Researcher: The target is a Mor transcription activator domain-containing protein from Candidatus Jettenia.

Target sequence: MPKPMSYDALDQLYQRFCADFGPDVAEKVFKVFVQELSGCRISIPKASYFIREARNKRIKMLFHGGNYEELALRFGITTRLVRRIVHGD

Starting antibody Fv, numbered sequentially along each chain: VH: EVKLEESGGGLVQPGGSMKLSCATSGFTLSSYEMDWVRQSPEKGLEWVAEIENDDPDPATYYAESVKGRFTISRDDSKRRVYLQMNTLRAEDTGIYYCTGTGLKMSDGEYWGQGTLVTVSA VL: DVVMTQTPLSLPVSLGNQASISCRSSQSLLDSDGYTYLHWYLQKPGQSPKLLIYKVSNRYSGVPDRFSGSGSGTDFTLKISRVEAEDLGVYFCSQTYDDTITFGSGTKLEIK

The predicted pose of the binder on its target:
């Protein structure tokens, strides 16, 4: 079970956005965040999810129907995983 | 010499839990996808779970019959693969094999000798 | 899931004779790379299964050339040209085409 986010944790995230991007950008981002997600429960993916998504997009771009083994070697993953990436959505 | 050695099997009551371990040597585990396959007289060979060599947080896949009850994991620094089995049922009885496949099948596919799991009242 | 159907379930054979084992899949195992993801395993008595043939016709390392695989689409055959005592055991076909792995029920090769 993921831990519920406290009000303090959300405020700390907002303050971090202010620090990194400035209060004008942070306010715009958090206004949209609240408008879209207010009253919702959400799970935030691990950072590895985004790294994996970027890799998988590159694999799909480089795929040309005959190169599963080339991509497997290039990306250090099995041909079975390359096939899952290419055939999955 | 490549070795896969399963352990942790035994007798367990229905509803119980058990954790299987697979000790590996003689190949670079981090380059291998790893699976658990079980064998019983009634169902023959039945794939159970797979964990990819993707890092970090490698993707995992499960047979429908074990989804939600079993968890496959790996610790490449310790050269081990695990299968946590919860809410065990009689139909989970069988010999459990640890298997590994390299980046492509011609690079190697290896099977351990298996560990027996018996789920009986 | 892809269903794998093997025939026969038991195959008595005289040493030195040819053996032929059939496997049928419930759907084509041919992928866009031109390969068909059908494999054969041998489980000798008291041992775990071992890969024998991968992708229809490719012999795994150390497998004698008396073993050959053939077929396409959904129908596949394993042949042993001259059966030796070390070839006795149970043969399984399997597929890795989809997100699962499924196996045939096995064919027991035994001395006539």
């Amino acid at each position: 079970m993921p831990k519920p986010m406290s009000y303090d944790a959300l405020d700390q995230l907002y303050q971090r956005f202010c620090a990194d991007f400035g209060p004008d950008v942070a306010e715009k981002v958090f206004k949209v965040f609240v408008q879209e997600l207010s009253g919702c429960r959400i799970s935030i993916p691990k950072a590895s999810y985004f790294i994996r998504e970027a890799r998988n997009k590159r694999i799909k771009m480089l795929f040309h129907g005959g190169n599963y083994e080339e991509l497997a070697l290039r990306f250090g993953i099995t041909t079975r995983l390359v096939r899952r990436i290419v055939h999955g959505d | 010499e490549v070795k896969l050695e399963e352990s942790g099997g035994g007798l367990v009551q229905p509803g119980g839990s058990m954790k299987l371990s697979c000790a590996t040597s003689g190949f670079t585990l981090s380059s291998y996808e790893m699976d658990w396959v079980r064998q019983s007289p009634e169902k023959g060979l039945e794939w159970v779970a797979e964990i990819e060599n993707d890092d970090p947080d490698p993707a995992t896949y499960y047979a429908e019959s074990v989804k939600g009850r079993f968890t496959i994991s790996r610790d490449d620094s310790k050269r081990r693969v695990y299968l946590q089995m919860n809410t065990l049922r009689a139909e989970d009885t069988g010999i459990y094999y640890c298997t590994g496949t390299g980046l492509k099948m011609s690079d190697g596919e290896y099977w351990g000798q298996g560990t027996l799991v018996t789920v009986s009242a | 899931d892809v269903v794998m159907t093997q025939t026969p379930l038991s195959l008595p054979v005289s040493l030195g004779n040819q053996a032929s084992i059939s496997c049928r899949s419930s759907q084509s195992l041919l992928d866009s790379d031109g390969y068909t993801y059908l494999h054969w395993y041998l489980q000798k008595p008291g041992q775990s299964p071992k890969l024998l043939i991968y992708k229809v016709s490719n012999r795994y390392s150390g497998v004698p050339d008396r073993f050959s695989g053939s077929g396409s689409g959904t129908d596949f055959t394993l042949k042993i040209s001259r059966v030796e005592a070390e070839d006795l055991g149970v043969y399984f076909c399997s597929q890795t085409y989809d997100d699962t792995i499924t196996f045939g029920s096995g064919t027991k090769l035994e001395i006539k």

Modeller: Every structure and binding outcome here is a computed prediction, not a measurement.

Researcher: Would you expect heavy-chain aspartate 35 to histidine, heavy-chain leucine 103 to methionine and light-chain aspartate 99 to glycine to loosen the hold on the target?

Modeller: No, the predicted hold tightens, and this becomes the working design. In CDR-H3, flexible Met103 reaches target Ala72 and Gly76, gives up Thr78, and keeps leucine's backbone hydrogen bonds to Thr79. His35 in CDR-H1 only grazes target Arg80, while Gly99 in CDR-L3 forfeits a salt bridge to target Arg84. No single mutation can take the credit.

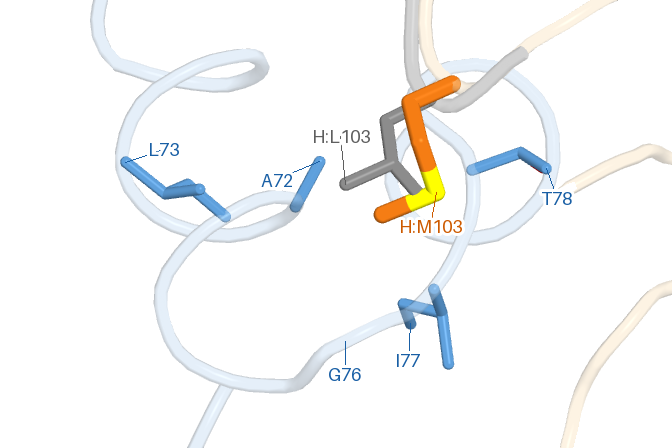
Heavy-chain leucine 103 to methionine, with the old side chain gray, the new one orange, and target residues including Ala72, Gly76 and Ile77 blue. Dashes in these pictures mark polar contacts in a single prediction; the text follows the consensus of the predictions, so the two can differ.

Researcher: Does light-chain tyrosine 97 to arginine bind more tightly or more loosely than the working design?

Modeller: More loosely, by prediction. Tyr97 in CDR-L3 rests against target His87 and hydrogen-bonds to Arg83 through its backbone. The variant has no reliable pose, so the cause is uncertain.

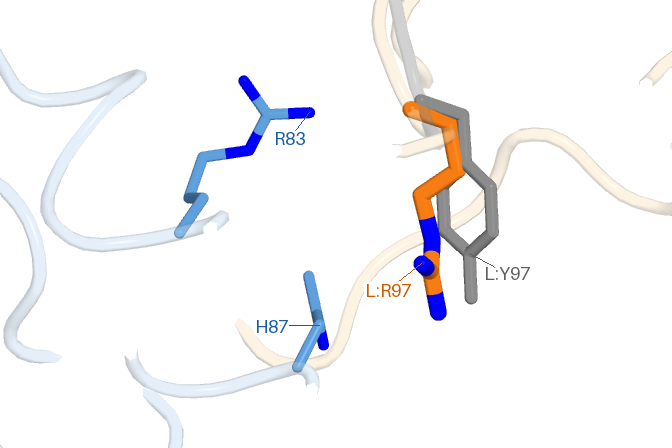
Light-chain tyrosine 97 to arginine, with target Arg83 and His87.

Researcher: Say we change heavy-chain glutamate 52 to aspartate, asparagine 53 to aspartate and aspartate 54 to threonine. Gain, loss or no real change?

Modeller: A predicted loss. In CDR-H2, Glu52 and Asn53 hydrogen-bond to target Thr78 and Gly76, and Asp54 pairs with target Arg52 and Arg55. The new pose is uncertain, but shortening one acid and removing another may spoil those contacts.

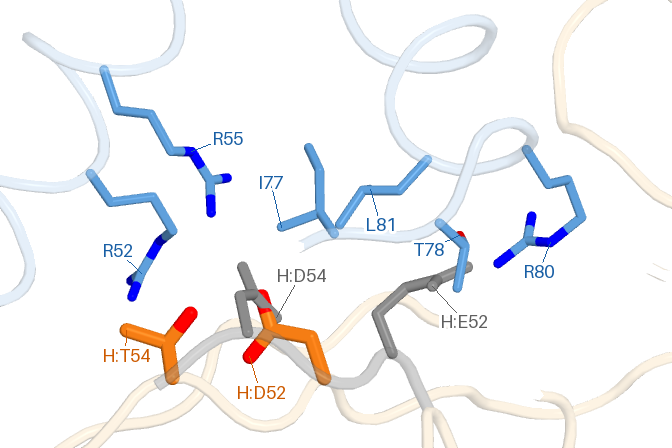
Heavy-chain aspartate 54 to threonine and glutamate 52 to aspartate, with target Arg52, Arg55, Thr78 and Leu81.

Researcher: Do heavy-chain lysine 104 to asparagine and light-chain tyrosine 97 to glutamine leave affinity intact?

Modeller: No, predicted affinity drops sharply, and no dependable pose emerges. Lys104 in CDR-H3 forms a salt bridge with target Glu69, which neutral asparagine cannot do. The ring against target His87 also goes, so the blame cannot be divided.

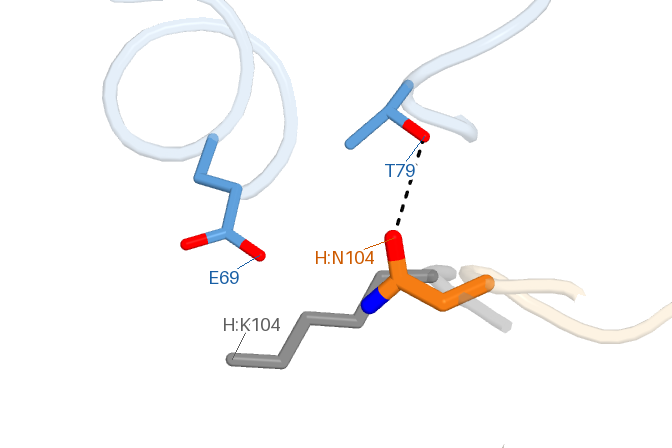
Heavy-chain lysine 104 to asparagine, with target Glu69 and Thr79.

Researcher: Do light-chain serine 32 to tyrosine and tyrosine 37 to lysine help or hurt?

Modeller: They hurt predicted binding badly. In CDR-L1, Ser32 hydrogen-bonds to the backbone of target Gly65, and Tyr37 lies against target Arg83. With no trustworthy pose, I can only suggest that tyrosine crowds the glycine or lysine repels the arginine.

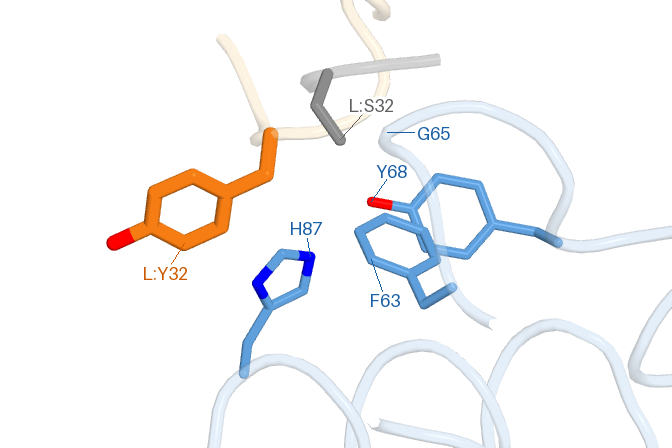
Light-chain serine 32 to tyrosine, with target Phe63, Gly65 and Tyr68.

Researcher: Would you expect heavy-chain alanine 59 to glycine and light-chain threonine 96 to aspartate to loosen the hold?

Modeller: No, the modelled hold tightens, and both enter the working design. In CDR-L3, Thr96 offers backbone hydrogen bonds to target Arg80 and Arg83. Asp96 keeps the latter, sits against Arg80 and adds a salt bridge to Arg83. Heavy-chain Glu33 and Glu52 also gain bridges to target Arg80 and Arg55. Charge pairing is a plausible reason, though Gly59, at the fringe in CDR-H2, may contribute.

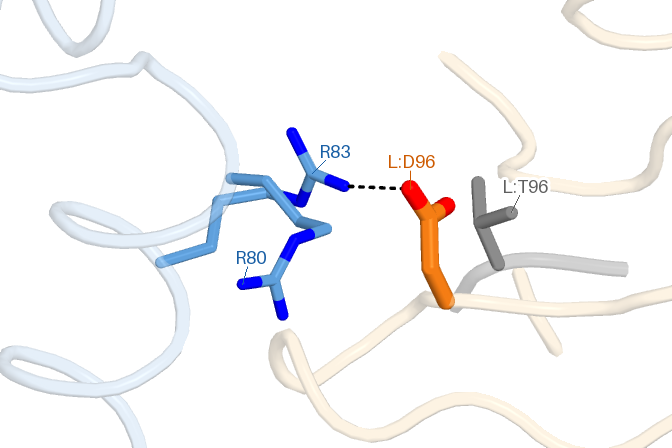
Light-chain threonine 96 to aspartate, with target Arg80 and Arg83.

Researcher: With light-chain aspartate 31 to leucine and glycine 99 to aspartate, is binding tighter or looser?

Modeller: Looser than the working design, the prediction says. Asp31 in CDR-L1 hydrogen-bonds to target Tyr68 and His87, whereas leucine merely leans on Arg83. Asp99 restores its salt bridge to target Arg84, apparently without making up the difference.

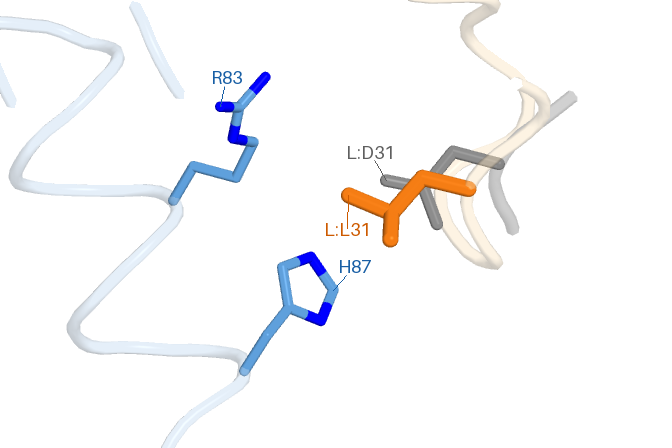
Light-chain aspartate 31 to leucine, with target Arg83 and His87 and the old binder laid onto the new pose.

Researcher: Say we introduce heavy-chain methionine 103 to tyrosine and light-chain glycine 99 to glutamine. Gain, loss or no change?

Modeller: A large predicted loss. Both positions keep their backbone hydrogen bonds, but Tyr103 lacks methionine's contacts with target Ala72, Gly76 and Ile77. Heavy-chain Glu33 and Glu52 lose their salt bridges too. A rigid ring may fit this patch poorly, although Gln99 could share the blame.

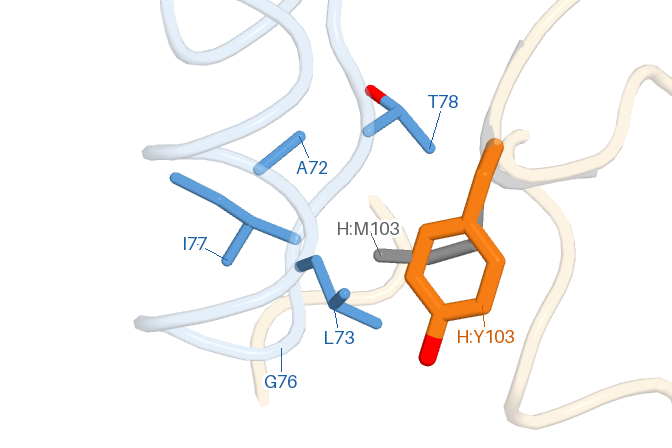
Heavy-chain methionine 103 to tyrosine, with target Ala72, Gly76 and Ile77.

Researcher: Do heavy-chain glutamate 50 to glutamine, heavy-chain glycine 102 to proline and light-chain aspartate 96 to arginine leave affinity intact?

Modeller: No, computed affinity falls steeply, and the pose is unresolved. Glu50 in CDR-H2 bridges target Arg80 and Arg84, and Asp96 bridges Arg83. Neutralizing one acid and reversing the other probably clashes with this positive surface. Proline may also strain CDR-H3, where Gly102 just brushes target Thr78.

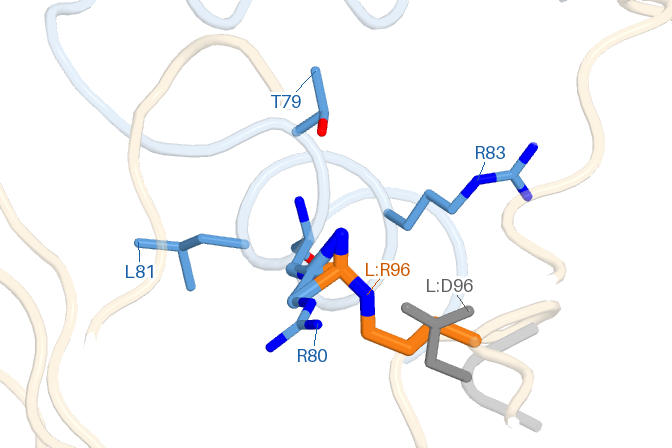
Light-chain aspartate 96 to arginine, with target Arg80 and Arg83.

Researcher: Do light-chain aspartate 33 to tryptophan and aspartate 96 to valine help or hurt?

Modeller: They hurt greatly in the prediction, leaving no credible pose. Asp33 in CDR-L1 meets target Gly65 backbone to backbone and touches Tyr68, so tryptophan may be too bulky there. Valine, meanwhile, cannot pair with target Arg83.

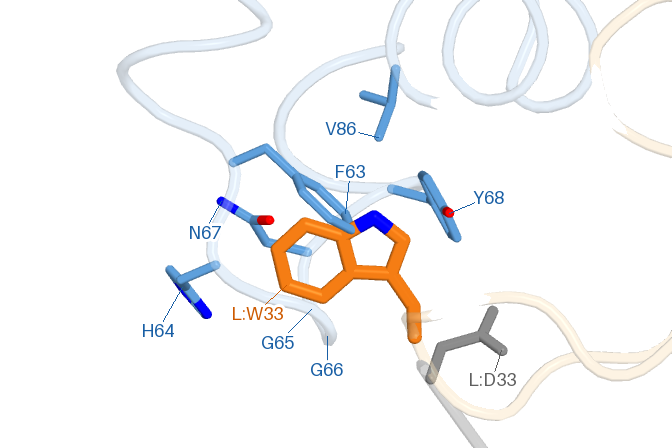
Light-chain aspartate 33 to tryptophan, laid onto the earlier design's pose, with target Gly65, Gly66 and Tyr68.

Researcher: Would you expect light-chain threonine 100 to serine to loosen the hold?

Modeller: No, the predicted hold is about the same, and the working design keeps threonine. This CDR-L3 residue only skims target Arg80 and Arg84, and serine still skims Arg84, so the methyl group seems to matter little.

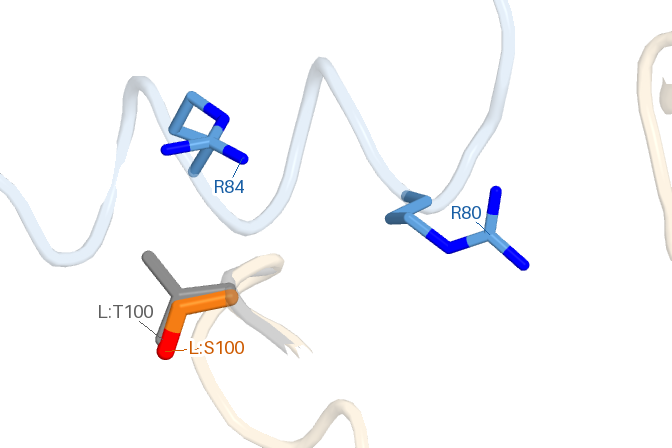
Light-chain threonine 100 to serine, with target Arg80 and Arg84.

Researcher: On the current working design, does light-chain tyrosine 97 to arginine bind more tightly or more loosely?

Modeller: Neither; it is predicted to bind about as well, and tyrosine stays. Arginine loses the contact with target His87 but keeps the backbone hydrogen bond to Arg83. The earlier penalty may therefore depend on the surrounding sequence, perhaps on whether neighboring light-chain Asp96 is there to offset the charge.

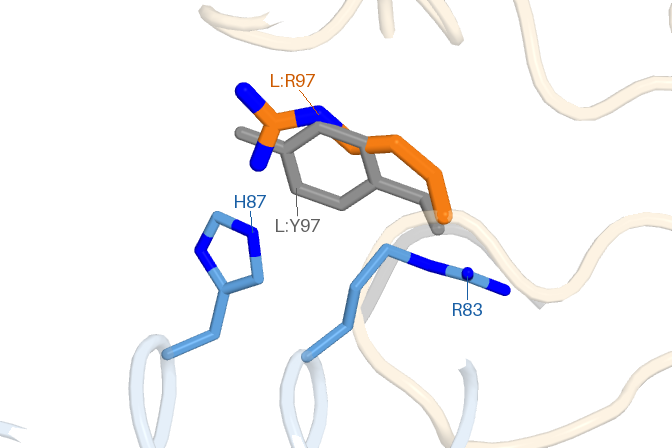
Light-chain tyrosine 97 to arginine, with target Arg83 and His87.

Researcher: Say we change heavy-chain asparagine 53 to valine. Gain, loss or no change?

Modeller: A predicted gain, and it joins the working design. Asparagine's hydrogen bond to the backbone of target Gly76 gives way to faint contact with Gly76 and Ile77. Valine might suit that nonpolar neighbor or the shape of CDR-H2, but the contacts do not explain the gain.

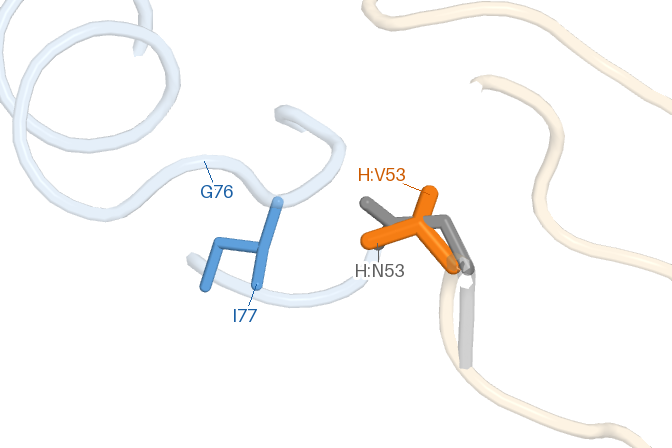
Heavy-chain asparagine 53 to valine, with target Gly76 and Ile77.

Researcher: Do heavy-chain aspartate 55 to serine and light-chain tyrosine 35 to asparagine leave affinity intact?

Modeller: Predicted affinity actually increases, so both are carried forward. These CDR-H2 and CDR-L1 positions make no lasting target contact before or after. Light-chain Asp33 newly touches target Gly66, hinting at an indirect effect on loop shape.

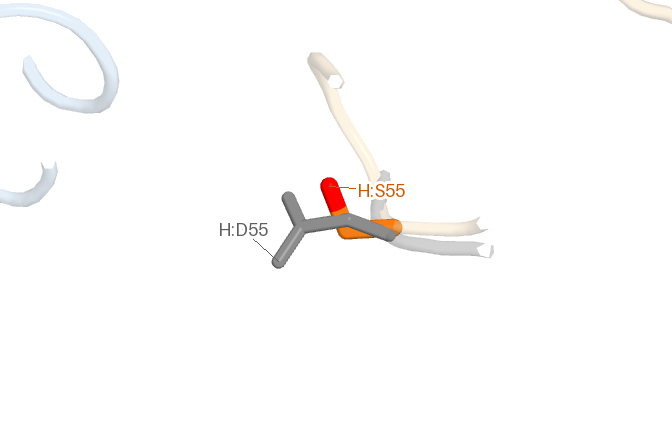
Heavy-chain aspartate 55 to serine, with no target residue close enough to be drawn.

Researcher: Do light-chain tyrosine 37 to histidine and aspartate 96 to lysine help or hurt?

Modeller: They hurt predicted binding severely. His37 still lies against target Arg83, but Lys96 loses the salt bridge to it and the contact with Arg80. Light-chain Asp31 also loses its hydrogen bond to target His87. A positive charge beside arginines is the likelier culprit, though it is not tested alone.

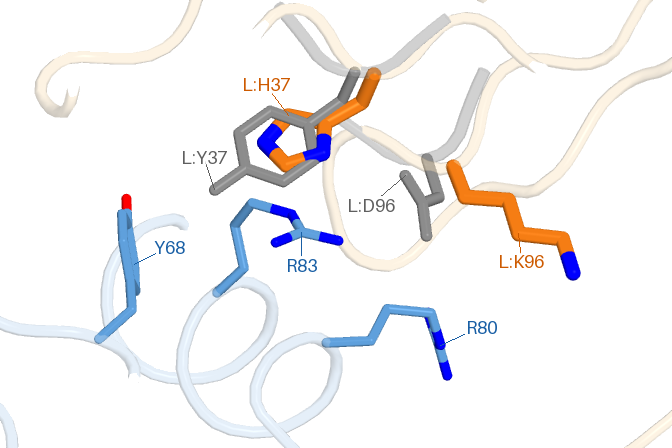
Light-chain aspartate 96 to lysine and tyrosine 37 to histidine, with target Tyr68, Arg80 and Arg83.

Researcher: Would you expect heavy-chain methionine 103 to proline and light-chain aspartate 31 to leucine to loosen the hold?

Modeller: Yes, the modelled hold loosens. Pro103 keeps the backbone bonds to target Thr79 but loses methionine's current contacts with Ala72 and Leu73. Leu31 touches target Tyr68, Arg83 and His87 without aspartate's hydrogen bonds. Either loss could be responsible.

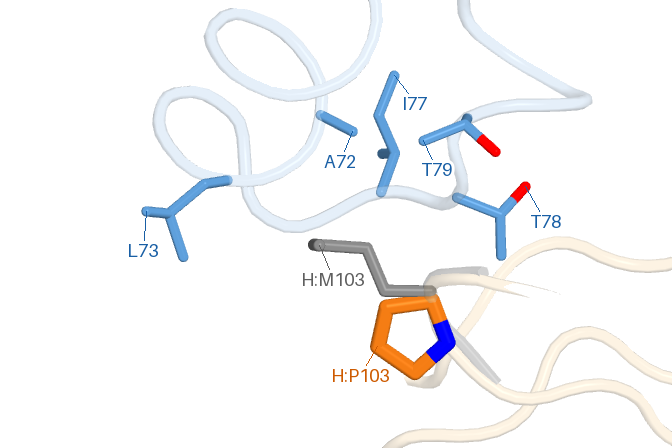
Heavy-chain methionine 103 to proline, with target Ala72, Leu73 and Thr79.

Researcher: Which design is best overall?

Modeller: The working design, with heavy-chain His35, Val53, Ser55, Gly59 and Met103, and light-chain Asn35, Asp96 and Gly99. It is predicted to bind far better than the start, with a confidently modelled interface.

Final sequence: VH: EVKLEESGGGLVQPGGSMKLSCATSGFTLSSYEMHWVRQSPEKGLEWVAEIEVDSPDPGTYYAESVKGRFTISRDDSKRRVYLQMNTLRAEDTGIYYCTGTGMKMSDGEYWGQGTLVTVSA VL: DVVMTQTPLSLPVSLGNQASISCRSSQSLLDSDGNTYLHWYLQKPGQSPKLLIYKVSNRYSGVPDRFSGSGSGTDFTLKISRVEAEDLGVYFCSQDYDGTITFGSGTKLEIK

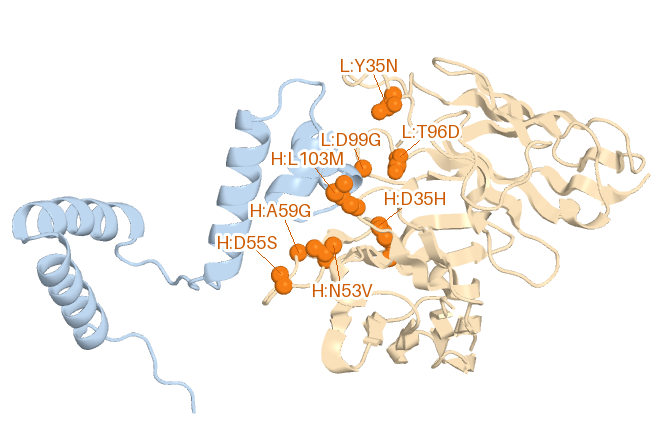
The final complex, with the target pale blue, the binder pale orange and side chains that differ from the start as orange spheres.

Researcher: What does this target want from a binder?

Modeller: The predictions favor acids facing its helical arginines: heavy-chain Glu33 and Glu50 at Arg80, Glu50 also at Arg84, Glu52 at Arg55, and light-chain Asp96 at Arg83. Target Glu69 takes the opposite charge, from heavy-chain Lys104.

They also favor a flexible hydrophobic side chain at heavy-chain 103, against target Ala72 and Leu73, with its backbone bonded to Thr79, and valine over asparagine at heavy-chain 53. Light-chain 31 to 33 appear to suit small polar residues that hydrogen-bond to target Gly65, Tyr68 and His87, with light-chain Tyr37 against Arg83.

They argue against positive or hydrophobic residues at light-chain 96, leucine at light-chain 31, bulky rings at light-chain 32 and 33, and tyrosine or proline at heavy-chain 103. Those warnings all come from combined mutations, so each is an inference about the individual residue.